Mutational analysis of a nanobody designed against a phage head-tail adapter protein

The target was a phage head-tail adapter protein from Bacillota, modelled with this sequence: MINDLLNQDCFIIKTVRDSYGDYIQGDPIHTDCRTSEKFENVKNKAGEEVVSSLRFWLPKDVDINEKNLTDTLIRYHDKDYSIISMQNRIDLMGETLFKVVYV

The starting nanobody, numbered sequentially rather than by an antibody scheme, was: QVQLQESGGGLVQPGGSLRLSCAASGFTFSSFAMYWVRQAPEKGLEWVSTISRKGDMTYYKDSVKGRFTVSRDNAKNTLYLQMNSLKPEDAAQYYCARNKTPGDSSEPFAYRGQGTQVTVSS

The predicted pose of the binder on its target:
């Protein structure tokens, strides 16, 4: 099972606006992950090339998509990472198997 | 079927302590991160604490940090919340919770027990 390969823990944190318009962090929500150091050039949403520090493999149902990258942090070993980019990895039938996230 | 049963609530004075327990059955407890959430009258559900599957990563709402300690015993399928230095604002119905499926962050509080009441009298 894909979950058996994702044997590490990380947490998804959504940033939200309060009633005064200030950004606050939402609740840390657990997800399975596997991570590795991956120092490679990736393009952020603005099209700029940046160097990633970590690559995360995440379950397909994690609430990370192209529309919420700037509003989502990944917490791993008590450090919060901003997301540079994400990819859906799909099977031959076009179904998402898992998500890959660069931070 | 998934069952979560909270216990250990009660009436305490401000500054007092309580230890909540959550007995889990009907699923592989060690495969799920667990949460404590609470609900006061006329308020929505409020996240209190998160603990990882192995218990090695714990997180707390700022207002309880340093006073509450979450822990788990995977051999006993039990989640705990040690609450010290209780304040009137901590009074609520407390629930343990888990995700709908392992690793799925979209429905983090999908399963909850009946809750246990914590009352702090001033």
């Amino acid at each position: 099972m894909i979950n058996d390969l994702l044997n590490q823990d990380c947490f998804i944190i959504k940033t939200v606006r309060d009633s005064y318009g200030d950004y606050i962090q939402g609740d840390p929500i657990h997800t399975d992950c596997r991570t590795s150091e991956k120092f490679e050039n990736v393009k952020n949403k603005a099209g700029e090339e940046v160097v990633s520090s970590l690559r995360f493999w995440l379950p397909k149902d994690v609430d990370i998509n192209e529309k919420n990258l700037t509003d989502t942090l990944i917490r791993y070993h008590d450090k919060d990472y901003s997301i540079i980019s994400m990819q859906n990895r799909i099977d031959l039938m076009g179904e998402t198997l898992f998500k890959v996230v660069y931070v | 079927q998934v069952q979560l049963q909270e216990s250990g609530g009660g009436l305490v004075q401000p500054g007092g302590s309580l230890r909540l327990s959550c007995a889990a059955s009907g699923f592989t407890f060690s495969s799920f991160a667990m949460y404590w959430v609470r609900q006061a009258p006329e308020k929505g559900l409020e996240w209190v604490s998160t603990i990882s599957r192995k218990g090695d990563m714990t997180y707390y709402k700022d207002s309880v940090k340093g006073r509450f300690t979450v822990s788990r015993d995977n051999a006993k399928n039990t989640l705990y919340l040690q609450m010290n230095s209780l304040k009137p604002e901590d009074a609520a119905q407390y629930y343990c919770a888990r995700n709908k499926t392992p690793g799925d962050s979209s429905e983090p509080f999908a399963y909850r027990g009946q809750g246990t009441q914590v009352t702090v009298s001033s």

All structures and outcomes were computed, and none was measured experimentally.

The first variant, D to L at position 104 and S to R at position 105 in CDR3, was predicted to bind less tightly than the starting design. D104 had lain near the like-charged target D61, and S105 against target I29. The variant could not be placed reliably, leaving the cause unresolved.

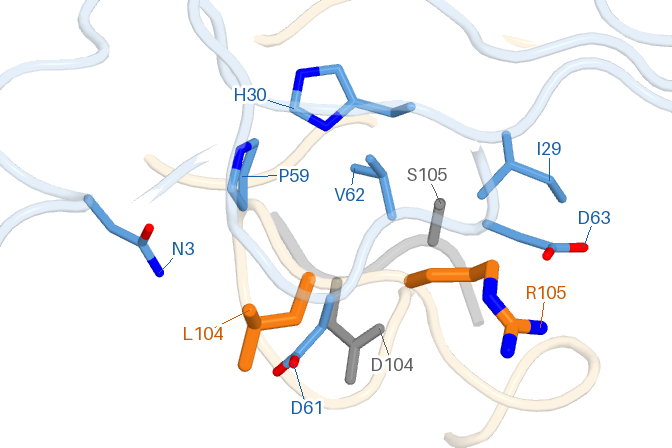
Mutations D104L and S105R near target I29 and D61, with old side chains gray, new ones orange and target residues blue. In every panel, a dashed line is a polar contact in that particular model; only those that persist from model to model count as bonds in the text.

N to D at position 99 and D to S at position 104, placed in the starting CDR3, shifted predicted binding favorably and gave a new running best. Position 99 lost a marginal contact with target H30, while binder S52 gained packing against target D9 and F11. Neutral S104 plausibly relieved repulsion from target D61, although neither mutation was tested alone.

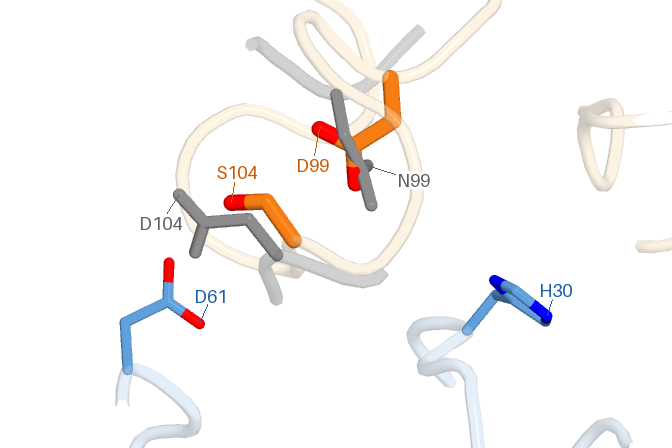
Mutations N99D and D104S with target H30 and D61.

The variant with A to G at position 33 in CDR1 and F to Y at position 109 in CDR3 showed improved modelled binding, and both were kept. Glycine gave up most of the contact with target H30. Where F109 had only grazed target I29, tyrosine packed against it and hydrogen-bonded to target D27, a plausible benefit of the added hydroxyl.

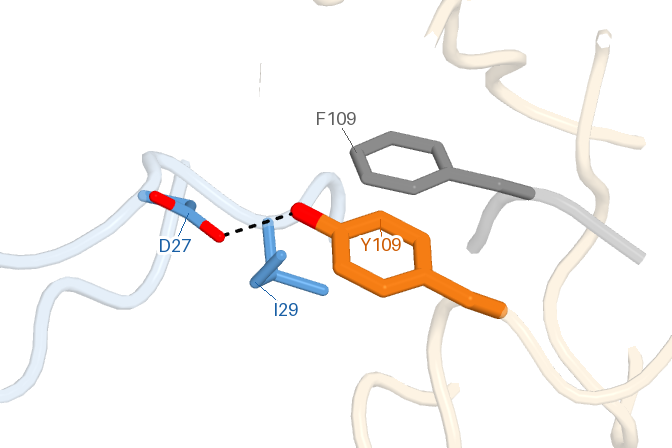
Mutation F109Y with target D27 and I29.

M to Y at position 57 in CDR2, with S to G at position 105, was predicted to improve binding, and both were carried forward. Methionine had contacted target D9 and F11, whereas the broad tyrosine ring lay against F11, H77 and D78. This may have outweighed the packing that position 105 surrendered at target I12 and I29.

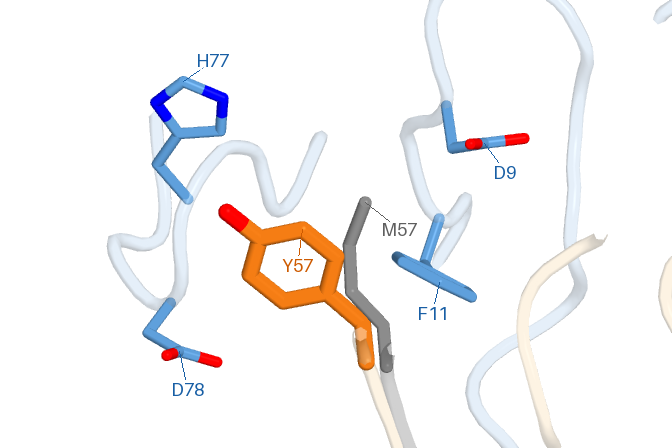
Mutation M57Y with target D9, F11, H77 and D78.

In the prediction, Y to V at position 35 in CDR1 and Y to G at position 59 in CDR2 left the nanobody binding far less tightly than the running best. Y35 had contacted target I29 and bonded to the H30 backbone; Y59 had covered target F11, P28 and R75 and bonded to D78. Without both rings, no dependable complex emerged.

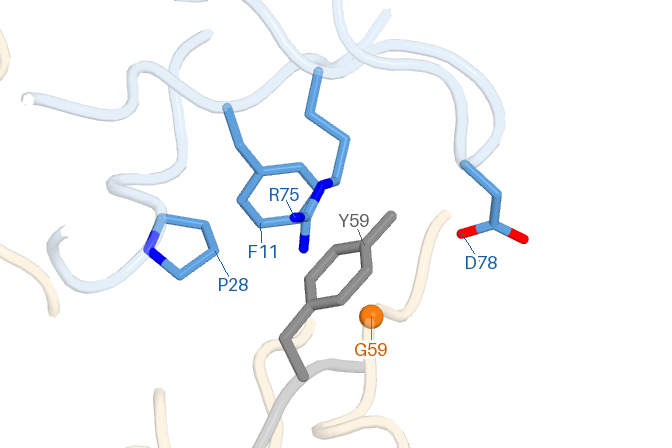
Mutation Y59G with target F11, P28, R75 and D78.

R to Y at position 53 in CDR2 and Y to D at position 109, placed in the running best, shifted computed binding very unfavorably. R53 had formed salt bridges with target D9 and D32, which tyrosine cannot make. Aspartate at 109 might also repel target D27, though the variant's placement was uncertain.

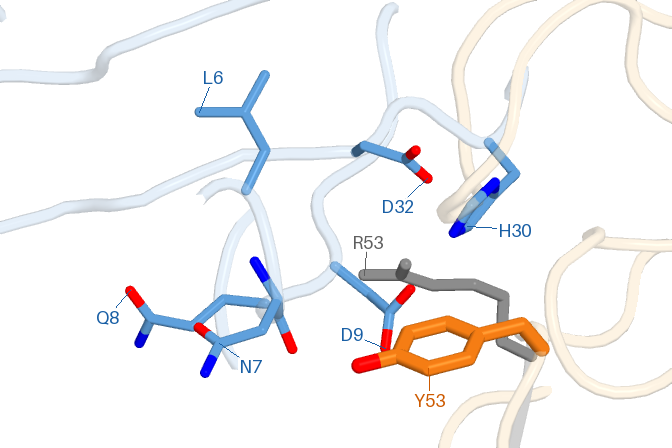
Mutation R53Y laid onto the earlier pose, with target L6, N7, Q8, D9 and D32.

The variant with Y to L at position 57 and S to Y at position 104 showed reduced predicted binding. Leucine retained contact with target F11 but lost H77 and D78. Y104 reached target V62 as well as D61, apparently without compensating.

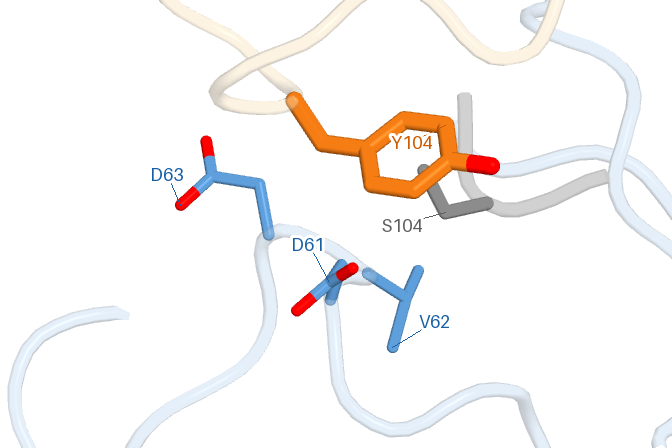
Mutation S104Y near target D61 and V62, with the old binder laid onto the new pose.

S to T at position 52 in CDR2, with G to S at position 105, was predicted to impair binding severely. Threonine touched target F11 as well as D9, while S105 made no lasting contact. Binder T50 and R53 lost hydrogen bonds to the target backbone at P28 and L6, respectively, suggesting that small additions of bulk had shifted CDR2.

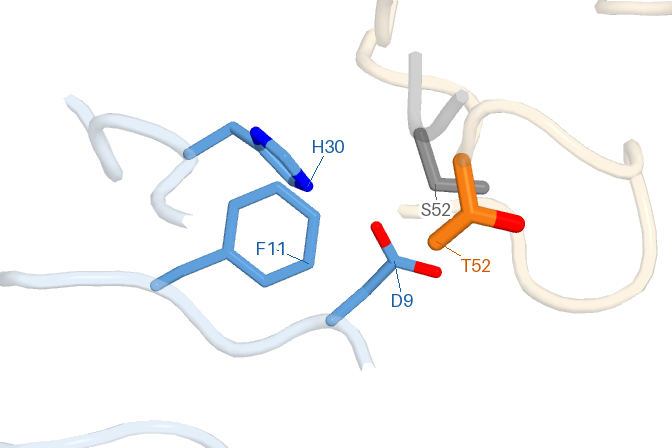
Mutation S52T with target D9, F11 and H30.

As modelled, G to A at both positions 33 and 105 left the nanobody binding less tightly. The new methyl groups packed against target H30 and I29, but binder S52, R53 and S104 each lost a contact. The glycines may have allowed a better overall fit.

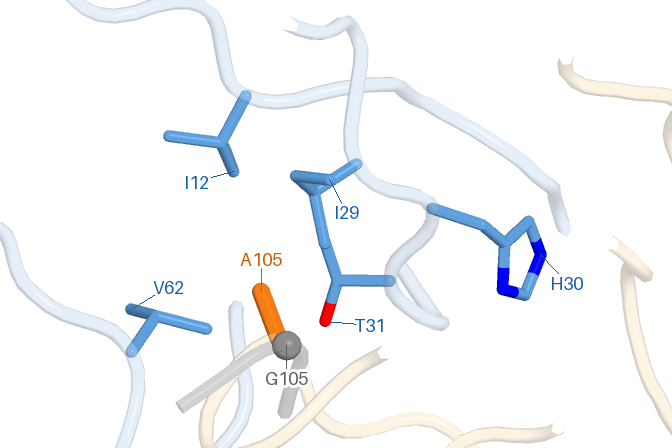
Mutation G105A with target I12, I29 and H30.

T to R at position 50 in CDR2 and G to D at position 105, introduced into the running best, shifted predicted binding sharply for the worse. T50 had rested against target F11 and bonded to the P28 backbone, while G105 had skimmed target I29 and H30. Larger, charged residues may fit poorly there, but no reliable structure was obtained.

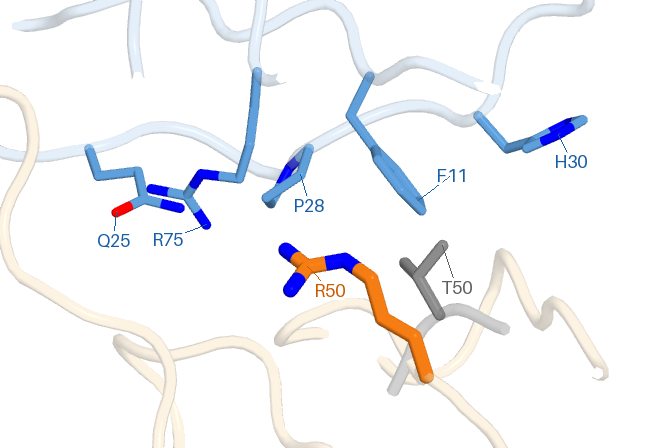
Mutation T50R with target F11, P28 and H30.

The variant with G to S at position 33 and D to N at position 56 in CDR2 showed reduced computed binding. Serine hydrogen-bonded to target H30, and asparagine removed a negative charge near target D9. These apparent gains were perhaps outweighed by binder R53 losing its bonds to the target backbone at L6 and Q8.

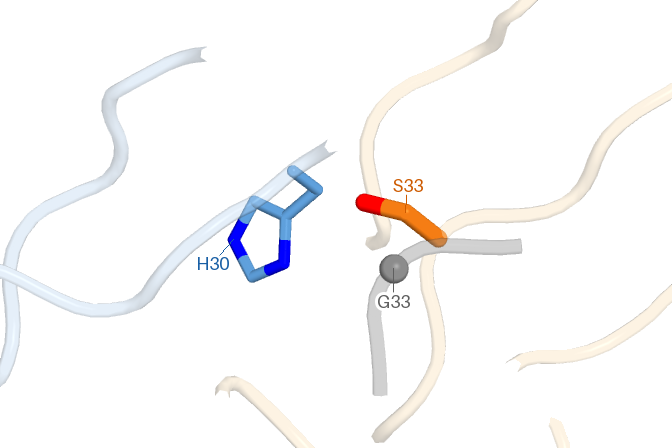
Mutation G33S with target H30.

G to E at position 33, with Y to V at position 35, was predicted to impair binding greatly. No trustworthy arrangement was found, but glutamate may have crowded target H30, and the valine side chain could not replace the tyrosine's hydrogen bond to that residue's backbone.

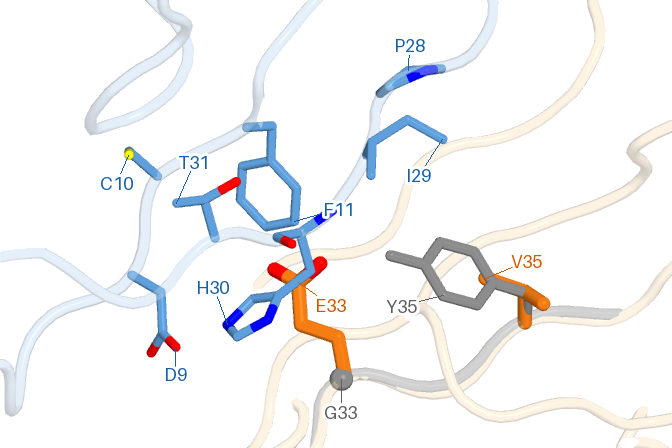
Mutations G33E and Y35V laid onto the earlier pose, with target I29 and H30.

By prediction, Y to R at position 59 and Y to K at position 109 left the nanobody binding much less tightly. The tyrosines had bonded to target D78 and D27, respectively. Offering these acids positive partners yielded no convincing complex, perhaps because ring packing was lost and position 59 also neighbored target R75.

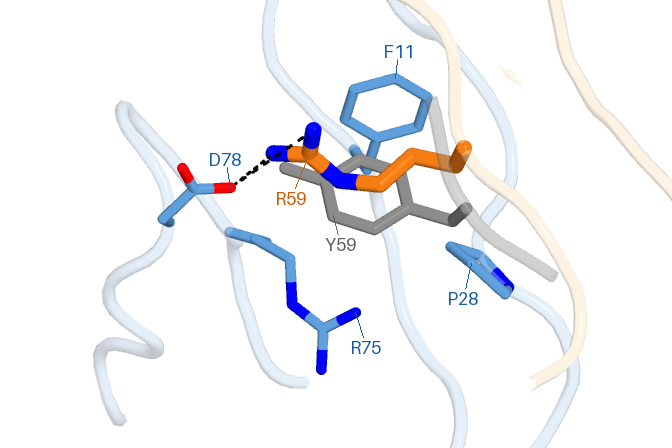
Mutation Y59R with target F11, P28, R75 and D78.

Y to H at position 57 and S to L at position 104, placed in the running best, shifted modelled binding unfavorably. Histidine still met target F11 and H77 and hydrogen-bonded to D78. However, L104 lost contact with target D61, and the backbone bond between binder G103 and target D32 disappeared, suggesting a disturbed CDR3.

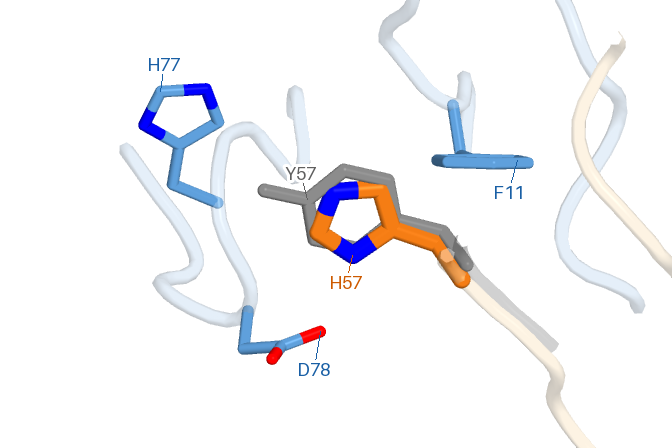
Mutation Y57H with target F11, H77 and D78.

The variant with G to D at position 33 and Y to M at position 109 showed greatly reduced predicted binding. Its orientation was uncertain, but aspartate would add bulk and charge beside target H30, and methionine lacks a hydroxyl to offer target D27.

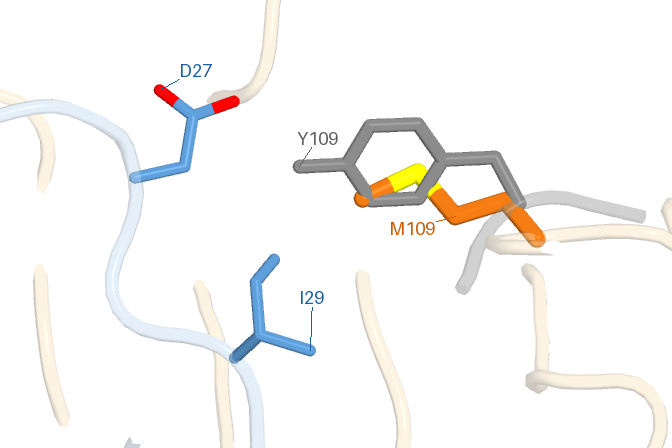
Mutation Y109M laid onto the earlier pose, with target D27 and I29.

S to H at position 52, with Y to N at position 57, was computed to impair binding severely. Both new residues hydrogen-bonded to target D9, but position 57 abandoned target F11, H77 and D78, and binder Y35 no longer packed against target I29. The polar gains seemed a poor exchange for aromatic packing.

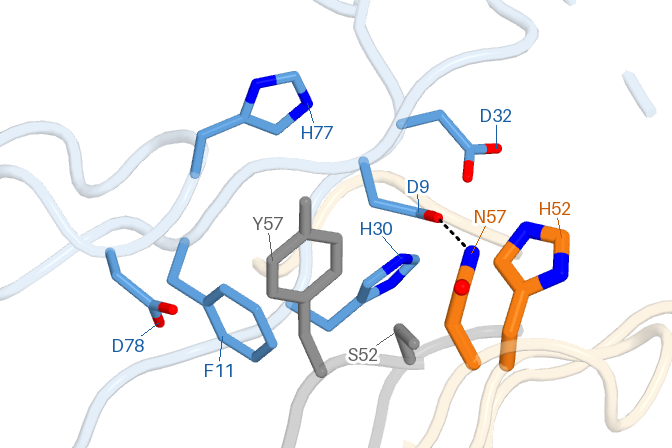
Mutations S52H and Y57N with target D9, F11, H77 and D78.

In the model, T to F at position 50 and S to L at position 104 left the nanobody binding far less tightly. Phenylalanine contacted target F11 and H30, and leucine target D61 and V62. Yet the threonine's bond to the target P28 backbone was gone, and binder Y35, S52 and R53 lost contacts, consistent with bulk displacing the interface.

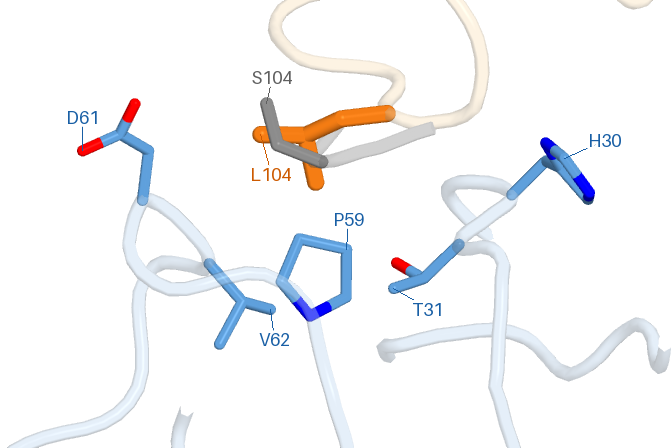
Mutation S104L with target D61 and V62.

Y to R at position 57 and G to V at position 105, added to the running best, shifted predicted binding unfavorably. Arginine formed a salt bridge with target D78 while retaining F11 and H77, and valine reached target K14, I29 and D63. The cost may have lain in CDR3, where G103 lost its bond to target D32 and S104 its contact with target D61.

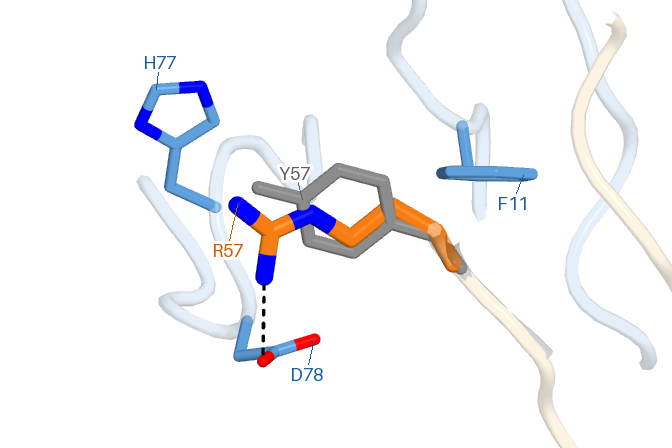
Mutation Y57R with target F11, H77 and D78.

The variant with Y to M at position 57 and E to G at position 107 in CDR3 showed reduced modelled binding. Methionine returned to target D9 and F11, giving up H77 and D78. Neither residue at 107 touched the target consistently, which pointed to the lost tyrosine without excluding an effect on the loop.

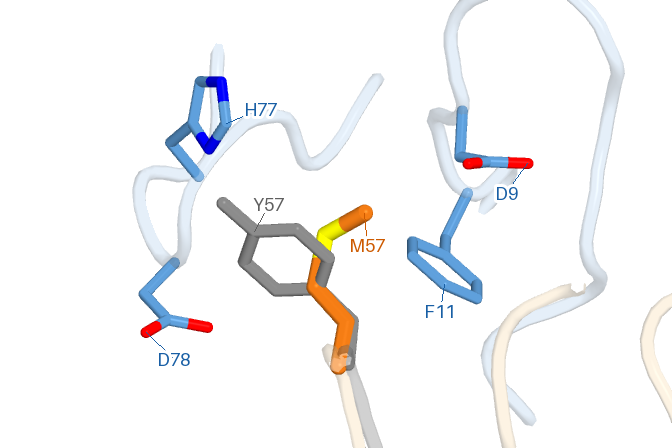
Mutation Y57M with target D9, F11, H77 and D78.

The best design overall was the fourth variant, which carried G33, Y57, D99, S104, G105 and Y109. Its interface was confidently modelled, and its predicted binding was far better than that of the starting design. Its sequence was: QVQLQESGGGLVQPGGSLRLSCAASGFTFSSFGMYWVRQAPEKGLEWVSTISRKGDYTYYKDSVKGRFTVSRDNAKNTLYLQMNSLKPEDAAQYYCARDKTPGSGSEPYAYRGQGTQVTVSS

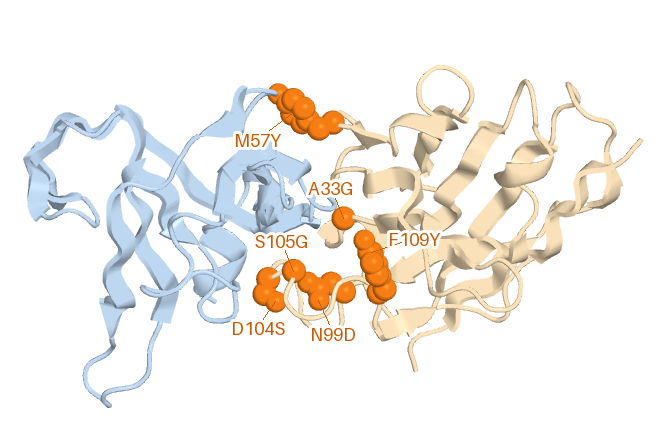
The final complex, with the target pale blue, the binder pale orange and side chains differing from the start as orange spheres.

The predictions favored a binder that met this target's exposed F11, P28 and I29 with aromatic rings, and its surrounding aspartates with hydrogen-bond donors. Binder Y35, Y57, Y59 and framework W47 supplied the rings, with P108 adding packing against target I29, while Y59 and Y109 bonded to target D78 and D27. Arginine at 53 paired with target D9 and D32 and bonded to the backbone from L6 to Q8. Between these anchors, small residues were preferred: glycine at 33 and 105, threonine at 50, and serine at 52 and 104, the last avoiding a negative charge beside target D61. Because mutations came in pairs, these individual preferences remained inferences. Overall, the predictions argued against replacing the interface tyrosines or R53, and against enlarging the small residues, even where doing so added a contact.